Client: My target is a peptidoglycan binding-like domain-containing protein from Hyphomicrobiaceae: MPCRPGSGPVEVCDGPPIRSNLRRGDNNDQVKTLQCTLKTYYGADLEVDGDFGRGTQAAVRAFQKKNGLSADGVVGNKTLEALL

The starting binder is an antibody Fv: VH: EVQLQQSGPELVQPGASVKISCKTSGYTGTYKFYHWVKQSHGKSLEWIGGIDSEDDKASYKQSFKDKATLTVDKSSSTAYMELNSLTSEDSAVYYCATTSLAYWGQGTLVTVSA VL: DILLTQSPAILSVSPGERVSFSCRASQSVINRLHWFQQRINGSPRLLIEYASILKSGIPSRFSGSGSGTDFTLTINSVESEDIADYYCQQDESEVLTFGSGTKLEIK

Predicted structure:
């Protein structure tokens, strides 16, 4: 389940790559990439607005639980590796 | 682009209160975290506190807990900061900012006269 | 509160020179260290977020590096429009803090 365009030519989520810890309160284009990735590749019901709010936090926690990660709602290195 | 418009300058007497507004426009999202920052003349930036527009939870730097009160009106996309019991030490420019401090208001000058 | 110590207080350089600004945190902020420019009579302007990510619209002569406690902002070739105060800021803790600032002067 790739978090960015795979080896194919189709790019579904345009935006800067996720390179940073992202968490509730963050508002930037990396958050848009995160939201799009969660929505497109992992079925989250999210608006891609760049606002890391309650909905994005819940989606990250759900993804973390499903992947055996600590469900802290923070997109750190381990969560990012699982998303990619 | 996103704009934050702050209320105009305030000239007040010691002991008074002021309420500064910060209206966000041009933003398509509904969630914002508003930050408030003090800058005394010729000095560095000092974070006062911030407020989460989804749960109305405010956080304050310890030194401002008894000085500032933060509120938000989600329907008008407007954040407010009330400063109470003003002294000359409160004379400063006050900024609001949002979107991880990417967007800043123009600043509100508060002058506390003797 | 996490103390951010900026050095030096004043940098005085000639146009075209490379300049670096230092920011040190009293405890780790991981990569949540951001850099701001403030020109005279202006609002702060976000230049670099998360230590090294250049904001859209900021000239490529600006760059950032570091992690943990030790961070650097660099201007590759200083221009006259870069005359300003520069601040580092962290948001790893719930209480945000700014550095004391470094003033850039062009000789």
């Amino acid at each position: 389940m790739p978090c960015r365009p795979g080896s194919g030519p189709v790019e579904v989520c345009d935006g800067p790559p996720i390179r940073s810890n992202l968490r509730r309160g963050d508002n930037n284009d990396q958050v848009k990439t995160l939201q799009c990735t969660l929505k497109t590749y992992y079925g989250a019901d999210l608006e891609v607005d760049g606002d890391f709010g309650r909905g994005t936090q819940a989606a990250v926690r759900a993804f973390q639980k499903k992947n055996g990660l600590s469900a802290d709602g923070v997109v750190g290195n381990k969560t990012l590796e699982a998303l990619l | 682009e996103v704009q934050l418009q702050q209320s105009g300058p305030e000239l007040v007497q010691p002991g008074a209160s002021v309420k500064i507004s910060c209206k966000t426009s041009g933003y398509t999202g509904t969630y914002k975290f508003y930050h408030w920052v003090k800058q005394s003349h010729g000095k560095s930036l000092e974070w006062i506190g911030g407020i989460d527009s989804e749960d109305d939870k405010a956080s304050y730097k310890q030194s401002f807990k008894d000085k500032a009160t933060l509120t938000v009106d989600k329907s008008s996309s407007t954040a407010y900061m009330e400063l109470n019991s003003l002294t000359s030490e409160d004379s400063a420019v006050y900024y609001c900012a949002t979107t991880s401090l990417a967007y800043w208001g123009q600043g509100t000058l508060v002058t506390v006269s003797a | 509160d996490i103390l951010l110590t900026q050095s030096p207080a004043i940098l005085s350089v000639s146009p075209g020179e490379r300049v670096s600004f230092s920011c040190r945190a009293s405890q780790s902020v991981i990569n949540r260290l951001h850099w701001f420019q403030q020109r005279i009579n202006g609002s702060p302007r976000l230049l670099i977020e998360y230590a090294s990510i250049l904001k859209s619209g900021i000239p490529s002569r600006f760059s950032g590096s570091g992690s943990g406690t030790d961070f650097t902002l660099t201007i590759n070739s200083v221009e006259s429009e870069d005359i300003a105060d520069y601040y580092c800021q962290q948001d790893e803790s719930e209480v945000l803090t700014f550095g004391s600032g470094t003033k850039l002067e062009i000789k």

Where do they meet?

Consultant: Mostly on the target's loops, at R19 to N28 and around D51, with the helical R54 alongside. Binder residues carry a VH or VL label and are numbered sequentially along each chain; unlabelled residues are the target's. At the start, VH D52 and VH E54 form salt bridges with R24, while VL R32 and VL Y50 engage D26. All structures and binding effects here are model predictions, so experiments might show something different.

Client: What do VH F33L and VH T99G do?

Consultant: This variant is predicted to bind far better. In CDR-H1, leucine nestles against G25, which phenylalanine only grazes. In CDR-H3, glycine gives up most of threonine's contact with N27, and VH Y27 gains a hydrogen bond to that asparagine. Smaller side chains may let this target loop settle more comfortably, though neither mutation can take the credit alone. Both enter the parent sequence, the best design so far and the basis for the next comparison.

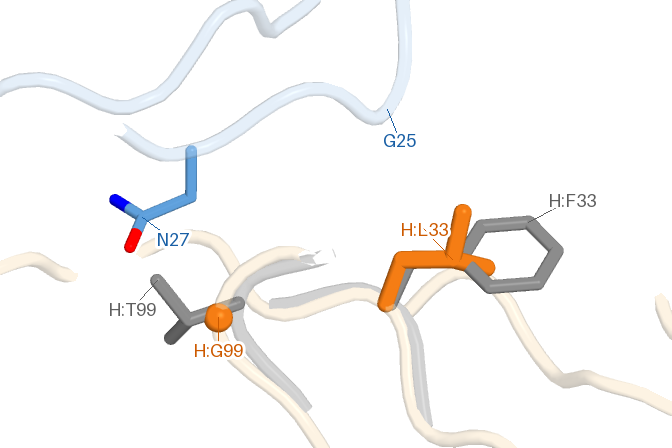
VH T99G and VH F33L near target G25 and N27, with old side chains gray, new ones orange and target residues blue. Dashes in these pictures mark polar contacts in a single prediction; the text follows the consensus of the predictions, so the two can differ.

Client: How about VH S53V with VL N31D?

Consultant: The pair is predicted to bind better, and both mutations are kept. In CDR-L1, asparagine only skims R19, S20 and N21, whereas aspartate hydrogen bonds to the N21 backbone, plausibly because a carboxylate is a strong acceptor. VH position 53 has no stable contact either way. Elsewhere, VH Y27 lets go of N27 and D51, while VH K32 gains a salt bridge to D49 and backbone-mediated hydrogen bonds with D51.

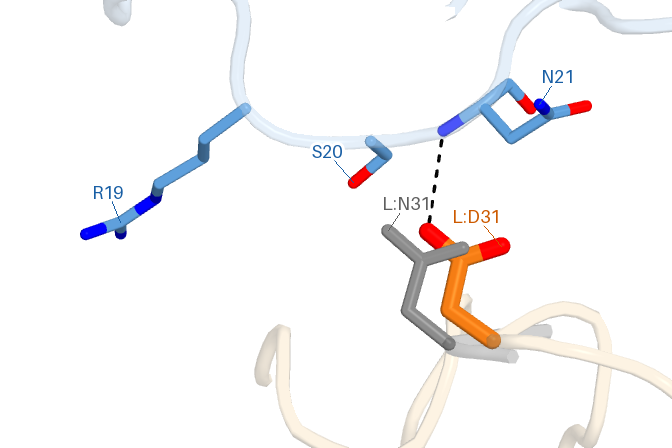
VL N31D beside target R19, S20 and N21.

Client: And VH L101F with VL E92Y?

Consultant: This one is predicted to bind better, so both join the parent sequence. In CDR-L3, tyrosine gives up glutamate's salt bridge to R23 but keeps the backbone hydrogen bond. Neither residue at VH position 101 steadily touches the target. VH S100 gains a hydrogen bond to the G25 backbone and VL D31 adds one to N21, although VH S100 loses packing against D26, and VL E49 against N28. The benefit may therefore be indirect, through small shifts in the loops.

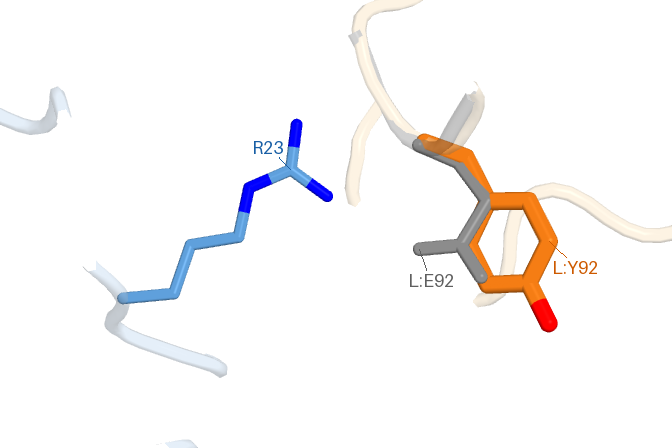
VL E92Y beside target R23.

Client: What happens with VH T30K and VH K32H?

Consultant: The variant is predicted to bind far worse, and the parent sequence stays. The new lysine trades threonine's faint contact with D51 for a salt bridge to E47. Histidine still bonds to D51, but lacks the old lysine's backbone hydrogen bonds there and its salt bridge to D49. A bridge from VH D55 to R54 also goes. A shorter, mostly neutral histidine probably suits this acidic patch poorly.

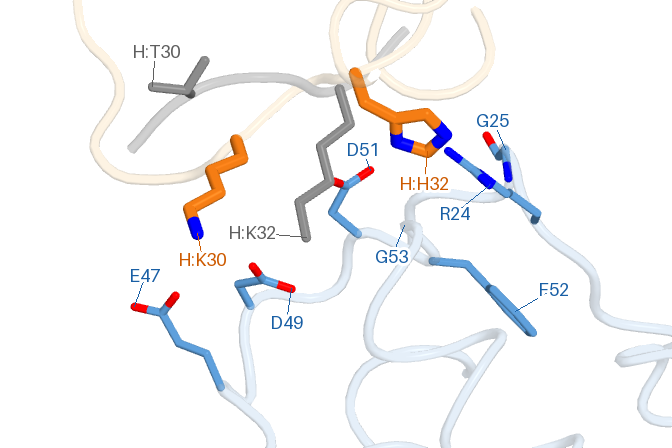
VH K32H and VH T30K with target residues including E47, D49 and D51.

Client: What about VH D52T and VL D91G?

Consultant: It is predicted to bind far worse and is dropped. In the parent sequence, VH D52 pairs with R24, and the VL D91 backbone bonds to R23, although its side chain lies near the similarly charged D26. The variant cannot be placed reliably, so its contacts are unknown. Threonine cannot form the salt bridge, and glycine may loosen CDR-L3.

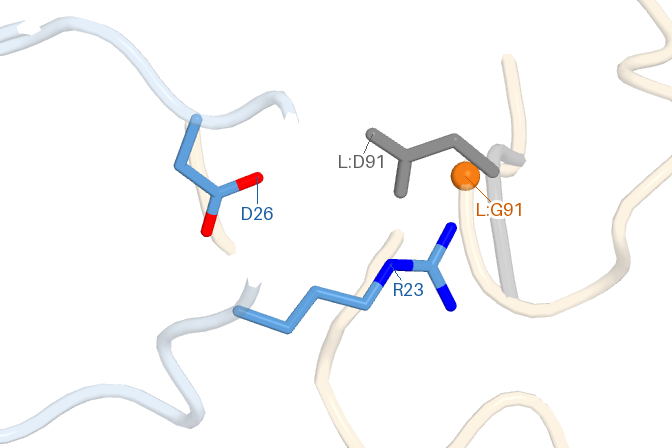
VL D91G overlaid on the parent pose, with target R23 and D26.

Client: How do VH Y31N and VL K55T fare?

Consultant: With these, the Fv is predicted to bind far worse, so neither is kept. By now the tyrosine only brushes N27 and D51, and the lysine N28; neither replacement holds a contact. VH Y27 regains hydrogen bonds to N27 and D51, but the links from VH D55 to R54 and VH S100 to G25 disappear. The light contacts at the mutated positions hardly explain so large a drop.

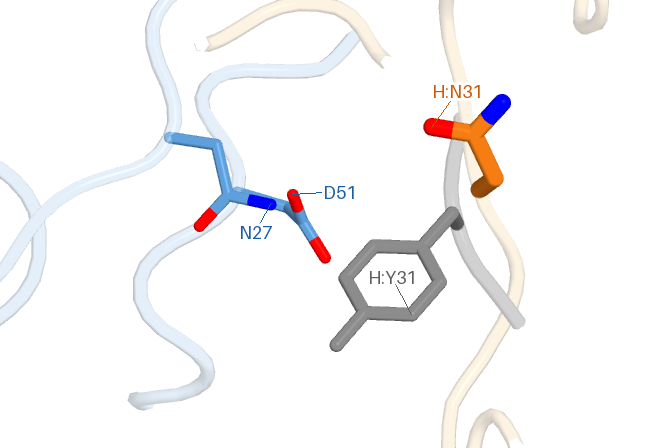
VH Y31N near target N27 and D51.

Client: What of VH Y27F plus VL I30V?

Consultant: That combination is predicted to bind far worse and is set aside. Without its hydroxyl, the VH ring loses a marginal contact with D49. In CDR-L1, isoleucine rests against N21, which the shorter valine scarcely reaches. Lost packing may contribute, but these small changes do not fully account for the result.

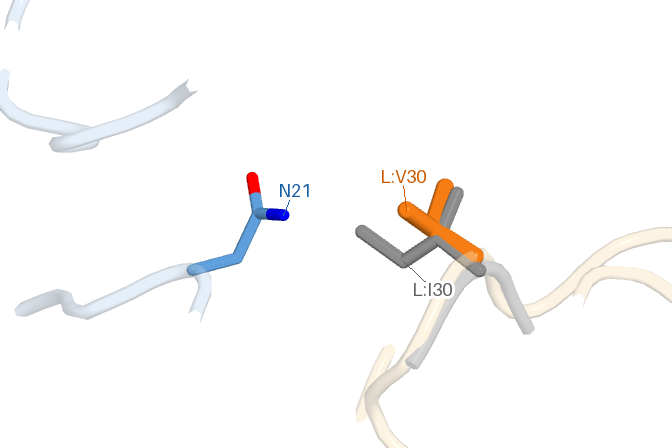
VL I30V beside target N21.

Client: And VL R32K with VL I53T?

Consultant: The variant is predicted to bind far worse, leaving the parent sequence unchanged. Lysine keeps arginine's salt bridge to D26 and its bond to the N21 backbone, but leans on N21 instead of R23. In CDR-L2, threonine loses isoleucine's packing against R19. VL D31 swaps its N21 backbone bond for a salt bridge to R19, and VL S93 gains a backbone bond to R23, while the VH links from VH D55 to R54 and VH S100 to G25 break. Preserving charge seems insufficient when shape changes too.

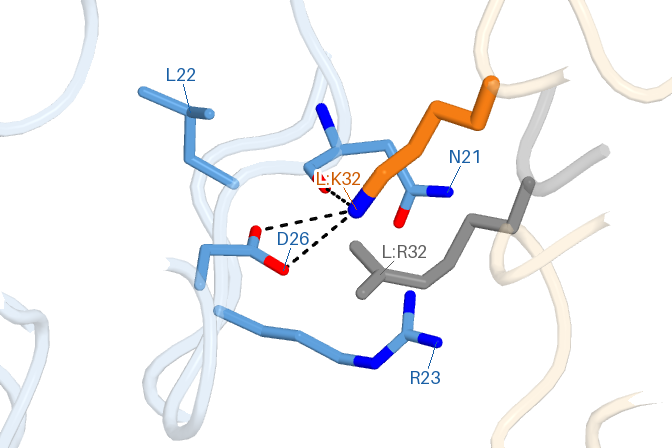
VL R32K among target N21, L22, R23 and D26.

Client: What do VL I30L and VL E49G give?

Consultant: A design that is predicted to bind far worse, so it goes no further. Leucine, the same size as isoleucine but differently branched, only grazes N21. Glycine removes the framework glutamate's hydrogen bond to N28. Neighbouring VL D31 also loses its hydrogen bonds to N21, and VH S100 its bond to G25. One possible reading is that isoleucine helps position CDR-L1.

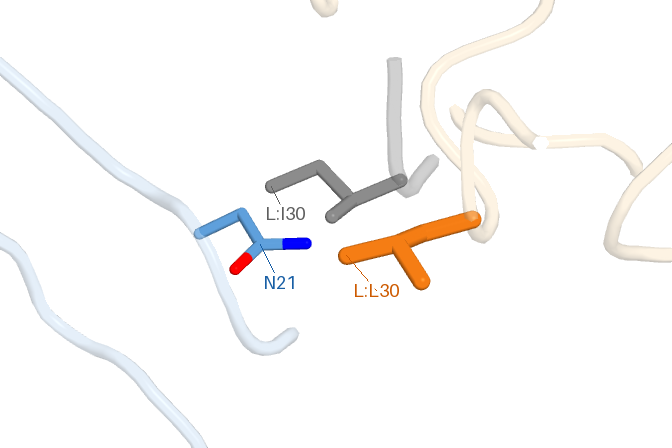
VL I30L beside target N21.

Client: How about VH S100D and VL Y50A?

Consultant: This variant is predicted to bind far worse and is discarded. Aspartate still lies against N27 but lacks serine's bonds to the G25 and N27 backbone, perhaps because it cannot donate a hydrogen bond as a hydroxyl can. Alanine forfeits tyrosine's packing against S20 and L22 and its hydrogen bonds to D26 and N28. New contacts with R19, from the alanine backbone and VL D31, apparently do not compensate.

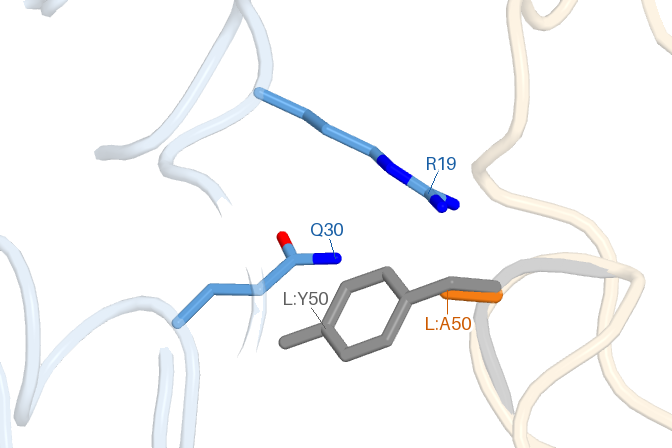
VL Y50A near target R19 and Q30, with the parent binder overlaid on the variant's pose.

Client: And VL D31G with VL I53V?

Consultant: The Fv is predicted to bind far worse, so the parent sequence stands. Valine preserves the packing against R19, but glycine loses all of aspartate's contacts with N21. VL R32 now leans on N21, and VH D55 loses its bridge to R54. The missing aspartate looks the likelier cause, although the pair does not isolate it.

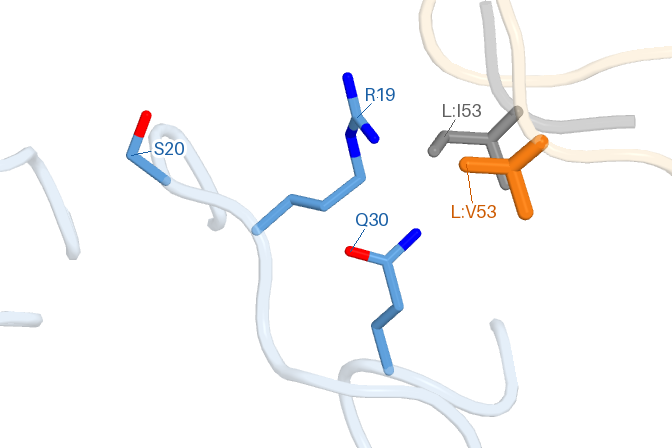
VL I53V near target R19, S20 and Q30.

Client: What follows from VL E49I and VL S93F?

Consultant: The result is predicted to bind far worse, and neither mutation stays. In the parent sequence, glutamate hydrogen bonds to N28 and serine lightly touches R23. No dependable binding arrangement emerges for the variant. Isoleucine's side chain cannot make that bond, and phenylalanine might crowd R23, but that is conjecture.

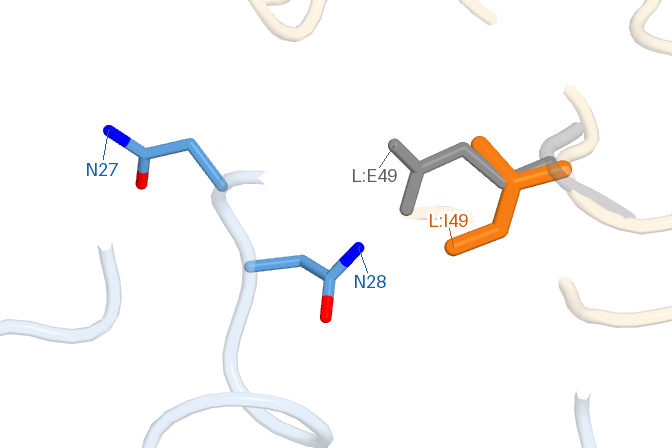
VL E49I overlaid on the parent pose, with target N27 and N28.

Client: What about VL R32E with VL I53Y?

Consultant: This pairing is predicted to bind far worse and is not adopted. Its placement is too uncertain to read contacts from. In the parent geometry, glutamate would put a negative charge beside D26, turning arginine's salt bridge into a likely repulsion. Tyrosine would also add bulk where isoleucine meets R19.

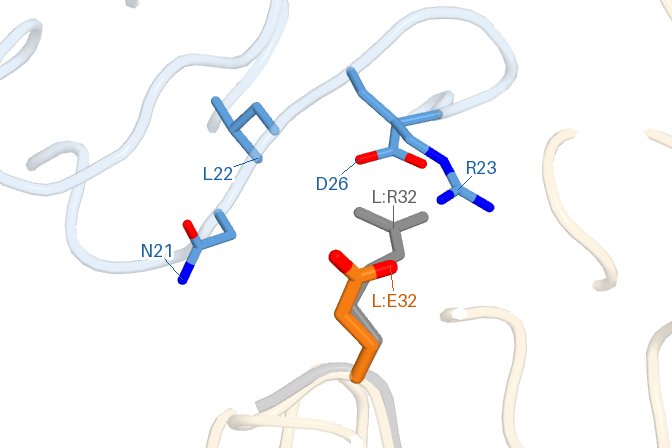
VL R32E overlaid on the parent pose, with target N21, L22, R23 and D26.

Client: And VH Y31L with VL D31N?

Consultant: It is predicted to bind far worse, so the parent sequence is retained. There is no trustworthy pose to inspect. Restoring the starting asparagine may weaken the hydrogen bonds that aspartate makes to N21. Leucine replaces a tyrosine with only glancing contacts at N27 and D51, and its share of the damage is unclear.

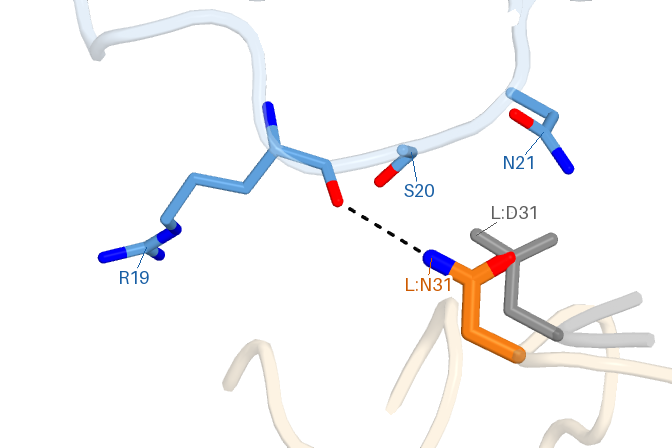
VL D31N with target R19, S20 and N21.

Client: How do VH G99A and VL D31F compare?

Consultant: The variant is predicted to bind worse than the parent sequence and is left behind. Alanine makes fuller contact with N27 than glycine does, while phenylalanine lies against R19 and abandons aspartate's bonds to N21. The links from VH D55 to R54 and VH S100 to G25 are lost too. Extra packing seems a poor exchange for these polar contacts.

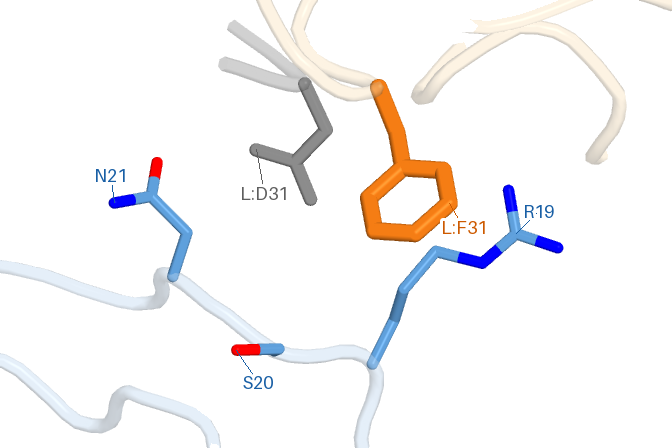
VL D31F with target R19, S20 and N21.

Client: What do VH Y31P and VL D91E do?

Consultant: Together they give an Fv predicted to bind far worse, and both are dropped. Its position on the target is unresolved. Proline removes the ring that skims N27 and D51 and may distort CDR-H1. Glutamate could in principle keep aspartate's backbone bond to R23, but might carry its negative charge closer to D26.

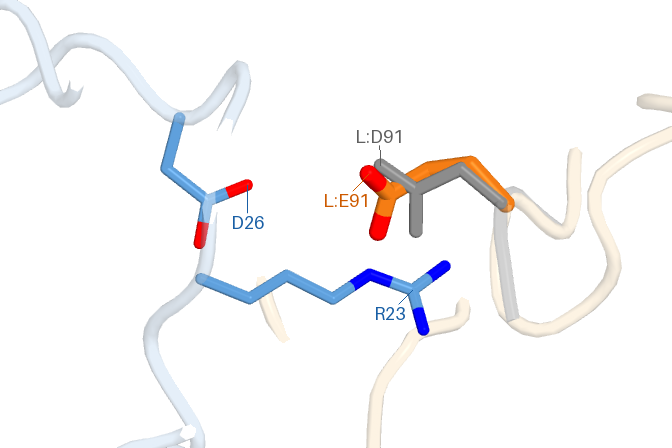
VL D91E with target R23 and D26.

Client: And VH Y31I with VL I30V?

Consultant: This variant is predicted to bind far worse and is not carried forward. The new VH isoleucine loses tyrosine's light contacts with N27 and D51, and valine again barely reaches N21. VH K32 loses its backbone bond to D51, VH D55 its bridge to R54, and VH S100 its bond to G25, suggesting a wider shift in fit.

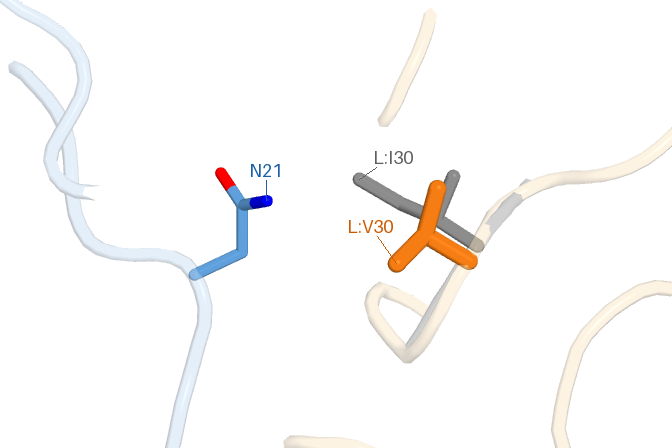
VL I30V next to target N21.

Client: Which design comes out best overall?

Consultant: The one carrying VH F33L, VH S53V, VH T99G, VH L101F, VL N31D and VL E92Y. It is predicted to bind far better than the start, with a confidently modelled interface.

Its sequence is: VH: EVQLQQSGPELVQPGASVKISCKTSGYTGTYKLYHWVKQSHGKSLEWIGGIDVEDDKASYKQSFKDKATLTVDKSSSTAYMELNSLTSEDSAVYYCATGSFAYWGQGTLVTVSA VL: DILLTQSPAILSVSPGERVSFSCRASQSVIDRLHWFQQRINGSPRLLIEYASILKSGIPSRFSGSGSGTDFTLTINSVESEDIADYYCQQDYSEVLTFGSGTKLEIK

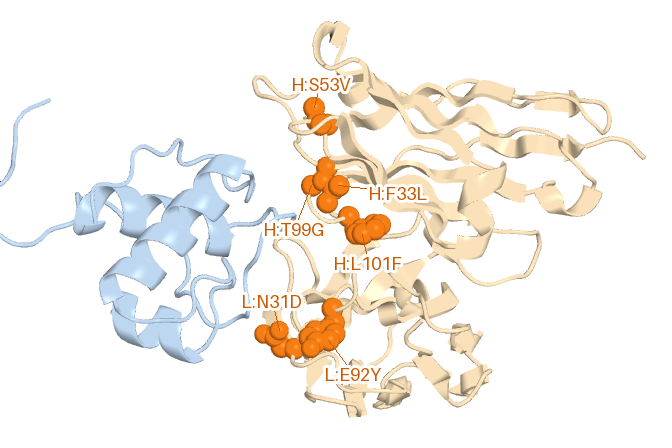
The whole final complex, with the target pale blue, the binder pale orange and side chains that differ from the start as orange spheres.

Client: So what does this target want from a binder?

Consultant: The predictions favor charges matched patch by patch: VH K32 against D49 and D51, acidic VH D52, VH E54 and VH D55 around R24 and R54, and VL R32 against D26. They also favor hydrogen bonding along the target's loop, from VL D31 to N21, VH S100 to the G25 and N27 backbone, VL E49 to N28, and VL Y50 to D26 and N28. CDR-L3 holds R23 through its backbone, and the salt bridge there appears dispensable.

For shape, they favor leucine at VH 33 and glycine at VH 99 beside G25 and N27, the VL Y50 ring over S20 and L22, and isoleucines at VL 30 and VL 53 against N21 and R19. VH Y31 seems worth keeping despite its sparse contacts. Because the mutations come in pairs, each preference is an inference. On that evidence, avoid removing or reversing the matched charges, trading hydrogen bonding groups for hydrophobic bulk, or assuming that a similar side chain will fit equally well.